# Shaping a minibinder for the helical surface of FliJ

A tyrosine, offering both an aromatic face and a hydrogen-bonding hydroxyl, sits amid hydrophobic and charged neighbours at this site on the flagellar protein FliJ. The starting design, a 71-residue minibinder, meets the site with its second and third helices. All structures and binding effects here are computed predictions, and none comes from experiment.

Target sequence: MKKSQRMNSVVQLADKAERQQAERFSKSQQYCDNQRRKLEELQQYYQEYNASAAAPGSSMDLQRLQETRHFMSKLAHAISLQKDQLRQAESNMSKERGQWLSSRQRSMSMEKLKERYQDDERCEENRREQFVSDDMSAQRFFWAARTAESMA

Starting design: MSSSEFARELLREFRRFVRRNPGDREEARRVLIEFLIRFLRHLRRRRRRGDGDDDEDAAGLAEFARAFREL

In silico complex, binder last:
């Protein structure tokens, strides 16, 4: 069996591992995007409440104003917690990206090694074919030279 | 359903989750944030329909503030 053929299973396994890591990275990106959207939504609610409380036509007594400030404090705390969740999601995504890039490098290295073996095998076959062709051309030249001498 | 009733229903479900999963505070916080987002969406929908009620909204928000304090 040729070296390039023996490499087929190695390349296949490396490619499969890379595709599995790519899927893990993609899922971590989706989770990170979801956590980012949750944070943005909480921040939008915070802005809406803040703007509503500050509106000139707002009819708000002292008790309602104090309740709004208390809730805004709790909403800010929820935003802080969601920021921590996003940071954790980003850290995990960075880890998954690194693992994927390592598996991709391995996959490319195995493919390059297989290609090198294929090139070596192709060069050896071409050398063998050129030798046969050169031998045939030498035989034809030999007969042609003998024919030209007899005509003379 | 009123905003305060919806808040109490969500927090009843949240407390049921906490009883089933004791000792996992980080997960409880994540779930409580999820329920808070559901509640805020409900408030936004009611205000857009013209069904908003500031007193009910404040009562529901107070329920969530209490739940965060208990974690």
């Amino acid at each position: 069996m040729k070296k390039s053929q023996r490499m087929n299973s190695v390349v296949q396994l490396a490619d499969k591992a890379e595709r599995q890591q790519a899927e893990r990275f993609s899922k971590s990106q989706q989770y990170c995007d979801n956590q980012r959207r949750k944070l943005e939504e909480l921040q939008q609610y915070y802005q809406e409440y803040n703007a509503s409380a500050a509106a000139p036509g707002s009819s708000m007594d002292l008790q309602r104003l104090q309740e709004t400030r208390h809730f805004m404090s709790k909403l800010a705390h929820a935003i802080s917690l969601q920021k921590d969740q996003l940071r954790q999601a980003e850290s995990n995504m960075s880890k998954e990206r690194g693992q994927w890039l390592s598996s991709r490098q391995r996959s490319m290295s195995m493919e390059k090694l297989k290609e090198r073996y294929q090139d070596d095998e192709r060069c050896e076959e071409n050398r063998r074919e050129q030798f046969v062709s050169d031998d045939m051309s030498a035989q034809r030249f030999f007969w042609a030279a003998r024919t030209a001498e007899s005509m003379a | 359903m009123s905003s305060s009733e919806f808040a109490r229903e969500l927090l009843r479900e949240f407390r049921r989750f906490v009883r089933r999963n004791p000792g996992d505070r980080e997960e409880a916080r994540r779930v409580l944030i999820e329920f808070l987002i559901r509640f805020l969406r409900h408030l936004r929908r009611r205000r857009r329909r013209g069904d908003g009620d500031d007193d009910e909204d404040a009562a529901g928000l107070a329920e969530f503030a209490r739940a965060f304090r208990e974690l």

Each mutant is made from the best design so far and compared with it. Residues belong to the binder unless marked as the target's.

## The middle of helix 2 and its helix 3 neighbours

What happens with E34G and L40Y, both in helix 2? E34 forms a salt bridge with target K38, and L40 rests against target Y45.

Prediction: Predicted binding is much weaker, and the mutant cannot be placed reliably on the target. Glycine removes a charge and may loosen the helix, while tyrosine may crowd the interface.

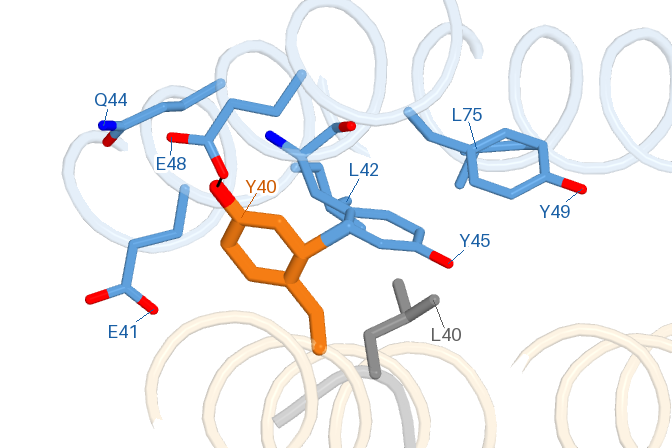
L40Y, with the old side chain gray, the new one orange, and target residues including Y45 and Y49 blue. In every panel, a dashed line is a polar contact in that particular model; only those that persist from model to model count as bonds in the text.

How do R41M and A65V fare? In helix 2, R41 pairs with target E41 and has a backbone hydrogen bond to target Y45; in helix 3, A65 touches target K74.

Prediction: Predicted affinity falls sharply, with no dependable model of the complex. Methionine cannot form the salt bridge, and branched valine suits helices less than alanine, so either could contribute.

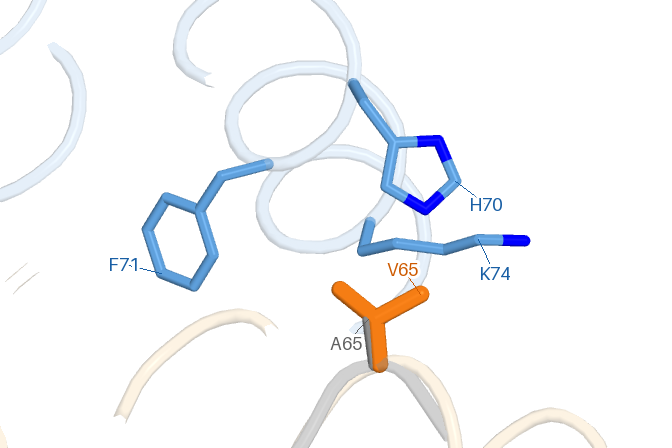
A65V laid onto the earlier design's pose, beside target H70, F71 and K74.

What about L40Q with R69K? L40 lies against target Y45, while R69 in helix 3 only grazes target H70.

Prediction: The pair is predicted to be strongly deleterious, leaving the binder's position uncertain. Putting a polar amide in a hydrophobic contact seems a likelier cause than exchanging peripheral positive residues.

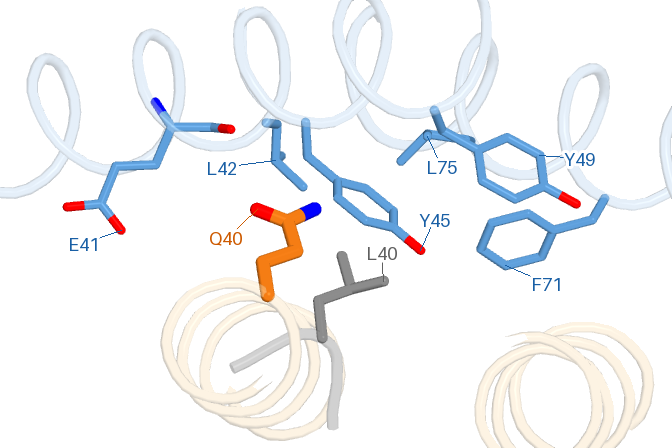
L40Q among target L42, Y45, Y49 and F71.

What follows from I37L and L61M? I37 in helix 2 contacts target K38 and L42, and L61 in helix 3 contacts target Y49 and F71.

Prediction: Predicted binding is much stronger, and both edits are carried forward. L37 additionally reaches target E41 and Y45, while M61 keeps the same partners. R30 gains a hydrogen bond to target Q85, L36 meets target F71, and L40 meets target Y49. Leucine's different branching may seat helix 2 better, although M61 could share the credit.

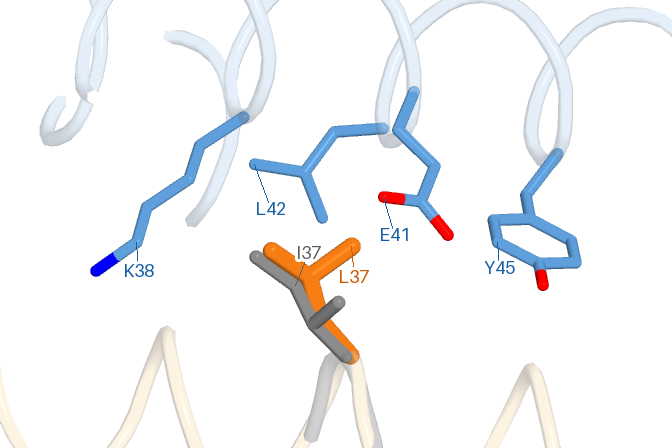
I37L beside target K38, E41, L42 and Y45.

How does the design respond to L40A and A58E? L40 now contacts target Y45, Y49 and F71, while A58 in helix 3 brushes target R64 and E67.

Prediction: Predicted affinity is far lower, and no reliable arrangement emerges. Alanine probably leaves a gap among the aromatic rings, and glutamate might be repelled by target E67.

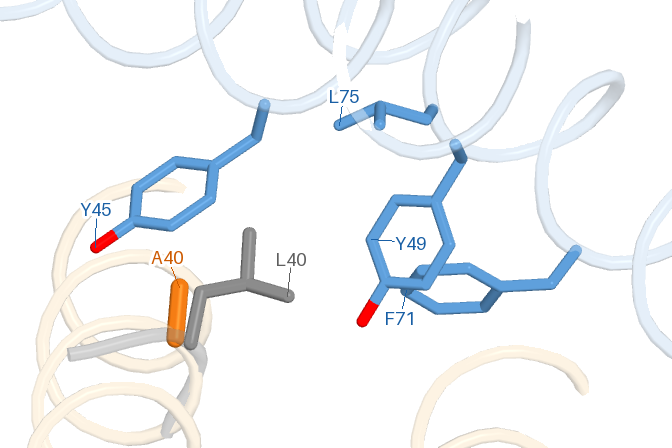
L40A laid onto the earlier design's pose, with target Y45, Y49, F71 and L75.

## Along the face of helix 2

What do L37M and R41T do together? L37 touches target K38, E41, L42 and Y45, and R41 bonds with target E41 and Y45.

Prediction: They are predicted to weaken binding greatly. M37 loses target Y45; T41 hydrogen-bonds to that tyrosine but gives up the salt bridge. E26 and R30 lose their hydrogen bonds to target Q85, and I33 trades target Q82 for A78, suggesting that the helix shifts.

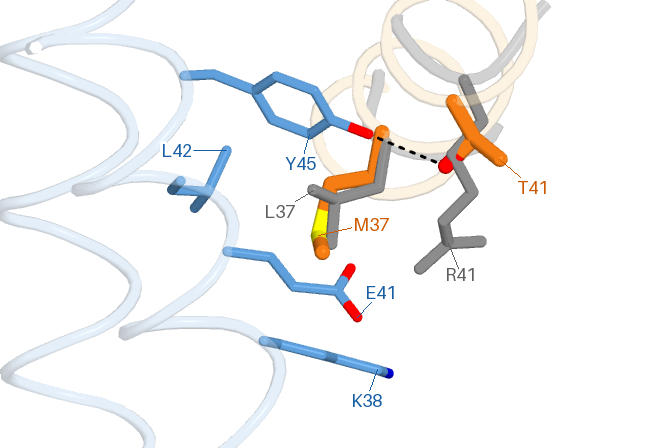
L37M and R41T with target K38, E41, L42 and Y45.

What if R29A accompanies L37A? R29, early in helix 2, leans on target L81, while L37 nestles between target K38 and Y45.

Prediction: Predicted affinity falls steeply, and the complex cannot be modelled with confidence. Both edits strip away side-chain surface, probably leaving too little to pack against the target.

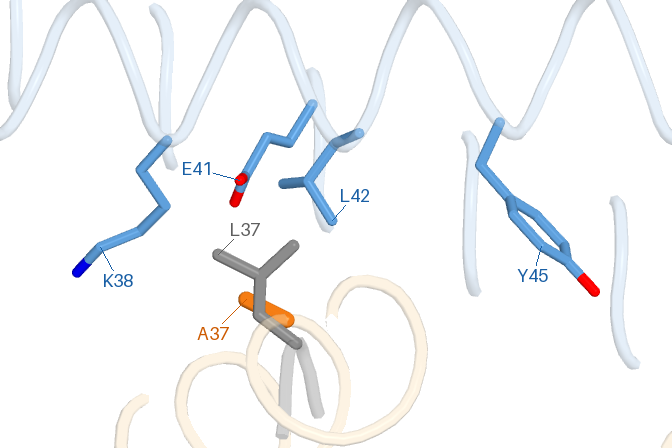
L37A facing target K38, E41, L42 and Y45.

How do R29K and L36R compare with the best design so far? R29 touches target L81, and L36 touches target F71.

Prediction: This mutant's predicted binding is far weaker, with no trustworthy placement. Lysine preserves the charge at position 29, so the likelier problem is arginine's charge entering hydrophobic surroundings at 36.

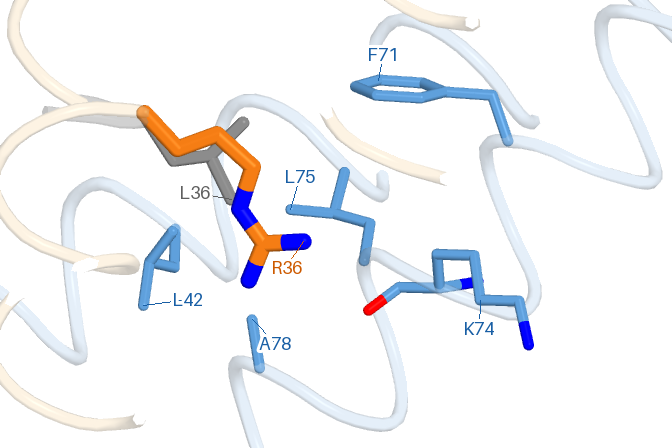
L36R laid onto the earlier design's pose, near target L42, F71, K74 and L75.

What is the effect of R30H with L37M? R30 hydrogen-bonds to target Q85, and L37's partners include target L42 and Y45.

Prediction: The combination is predicted to be highly deleterious. H30 still touches target Q85, but neither it nor E26 hydrogen-bonds there. M37 again loses target Y45, and I33 loses target Q82. A new contact between R47 and target Y49 apparently cannot compensate.

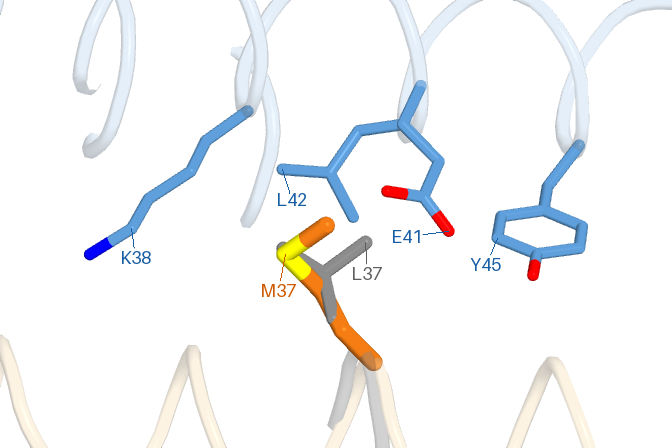
L37M next to target K38, E41, L42 and Y45.

Where do L37F and L40M lead? Both leucines touch target Y45, with L40 also reaching target Y49 and F71.

Prediction: Predicted affinity is much lower, and the binding geometry is unresolved. Both replacements are hydrophobic, which suggests that shape matters here as well as oiliness; the phenylalanine ring may be too bulky.

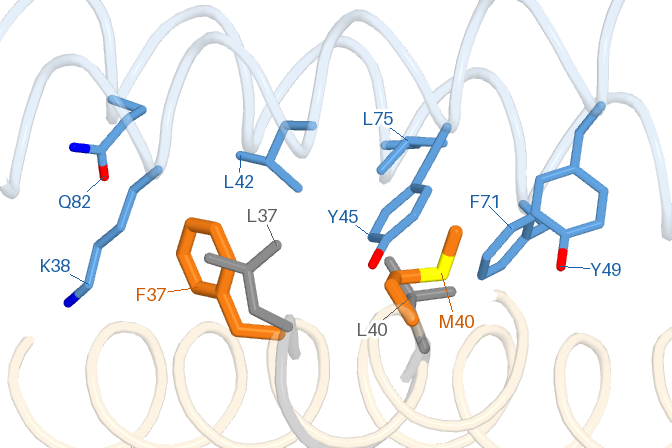
L37F and L40M amid target K38, L42, Y45, Y49 and F71.

## The charged flanks and the patch around target L81

What comes of R41L and R47F in helix 2? R41 forms a salt bridge with target E41, whereas R47 only skims target Y49.

Prediction: These edits are predicted to weaken binding substantially. L41 has just a glancing contact with target Y45, F47 finds no stable partner, and E26 loses its hydrogen bond to target Q85. The likely cost is polar bonds surrendered without useful packing in return.

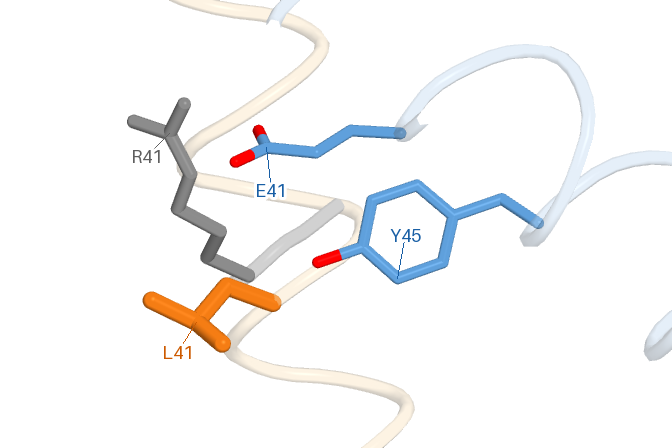
R41L beside target E41 and Y45.

How do R29I and R69E affect the interface? R29 lies against target L81, while R69 has no consistent target contact.

Prediction: Predicted affinity rises, and both edits join the best design so far. I29 keeps the contact with target L81, and E69 settles against target K74, forming a salt bridge. That charge pairing is a plausible reason, though isoleucine may also suit its leucine partner better.

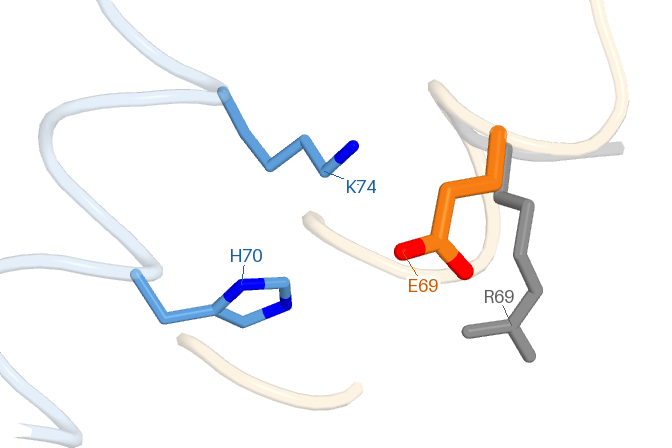
R69E with target H70 and K74.

What happens when L40K and R41K are combined? L40 sits among target Y45, Y49 and F71, and R41 pairs with target E41.

Prediction: Predicted binding becomes much weaker, and no convincing complex is found. Burying a charge at position 40 is probably costly, and lysine at 41 may not reproduce arginine's geometry.

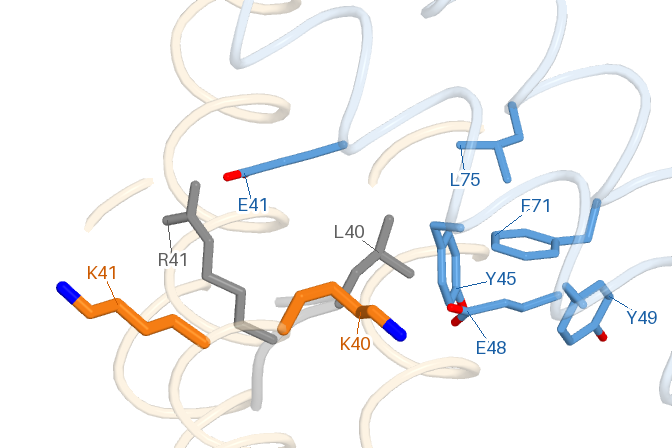
L40K and R41K near target E41, Y45, Y49 and F71.

What changes with R44H and F68L? R44 in helix 2 touches target Y45 and forms a salt bridge with target E48; F68 in helix 3 contacts target A78 and L81.

Prediction: The pair is predicted to be roughly neutral and is not kept. H44 retains target Y45 without the salt bridge, L68 contacts target K74 and A78, and R41 loses its backbone hydrogen bond. New packing of I29 against target Q85 and L36 against target L42 may offset the losses.

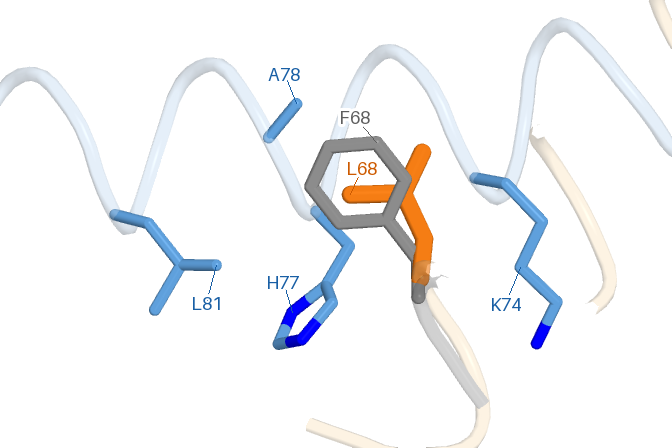
F68L alongside target K74, H77, A78 and L81.

How does a mutant with E34R and R41P fare? E34 and R41 form salt bridges with target K38 and E41, respectively.

Prediction: Its predicted affinity is far lower. R34 scarcely reaches target K38, P41 rests against target Y45, and both bridges disappear. Other contacts rearrange, with L37 losing target E41. Like-charge repulsion and proline's distortion of the helix are both plausible causes.

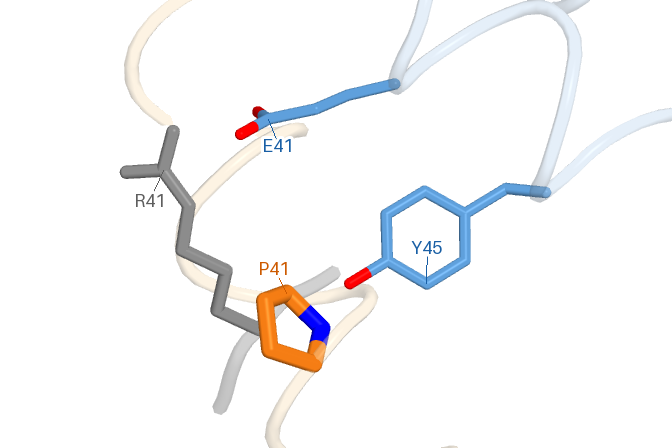
R41P opposite target E41 and Y45.

## The polar edges of the site

What results from E34M and D54H? E34 pairs with target K38, while D54 in helix 3 now makes only marginal contact with target R64.

Prediction: Predicted affinity falls a long way. M34 has no lasting target contact, and H54 remains marginal. D55 loses its salt bridge to target R64, and L40 loses target Y49 and F71. Removing the acidic side chains may loosen the binder's seating between these positive target residues.

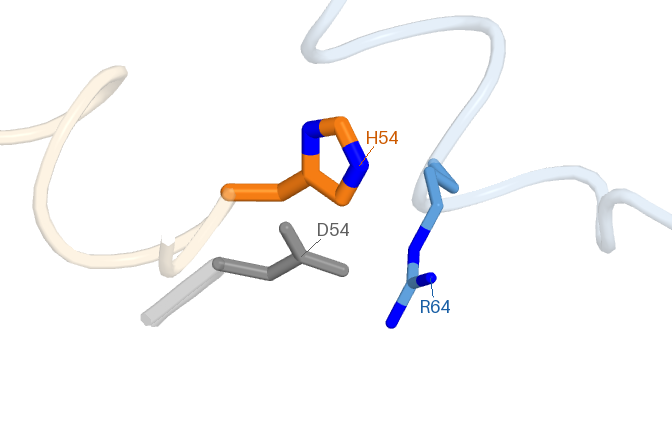
D54H near target R64.

What do S4A and E26D bring? S4 in helix 1 has no regular target partner, and E26 in helix 2 hydrogen-bonds to target Q85 and Q88.

Prediction: Predicted binding is about unchanged, and neither edit is retained. The shorter D26 hardly reaches the glutamines, while R47 gains a salt bridge with target E48. That bridge may compensate, or the hydrogen bonds may contribute little.

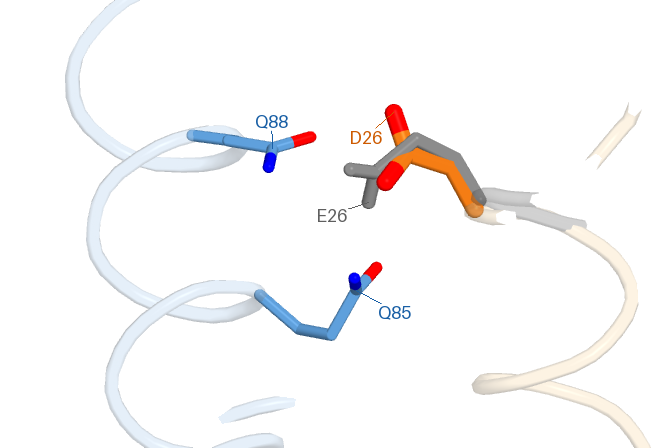
E26D with target Q85 and Q88.

## The whole interface

The overall best design carries R29I, I37L, L61M and R69E. Its interface is modelled with confidence, and its predicted binding is much stronger than the starting design's.

Final design: MSSSEFARELLREFRRFVRRNPGDREEAIRVLIEFLLRFLRHLRRRRRRGDGDDDEDAAGMAEFARAFEEL

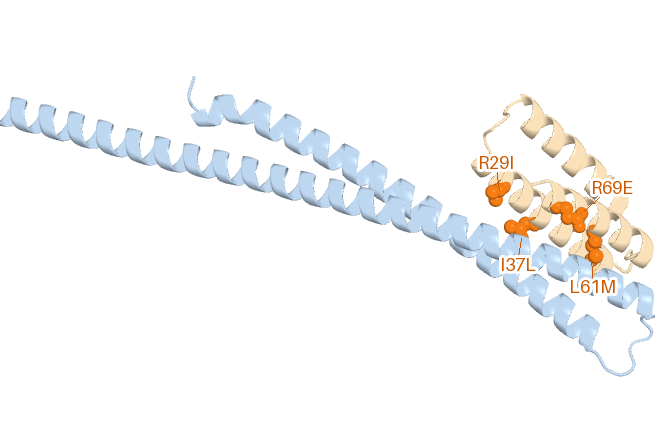
The final complex, with the target pale blue, the binder pale orange, and side chains that differ from the start as orange spheres.

The predictions favor a closely fitted hydrophobic centre: leucines at 36, 37 and 40 and methionine at 61, together covering target L42, Y45, Y49 and F71. I29, I33 and F68 extend this surface to target L81. Around it, they favor complementary charges, with E34 facing target K38, R41 facing target E41, D55 facing target R64 and E69 facing target K74. Positions 4, 26, 44 and 68 appear more tolerant, at least of the replacements tried.

Because edits always come in pairs, each single-position preference is an inference. With that caution, the predictions favor keeping leucine's shape at 37 and 40, an acid at 34 and arginine at 41, while avoiding polar or charged side chains in the hydrophobic centre and glycine or proline along the contact face of helix 2.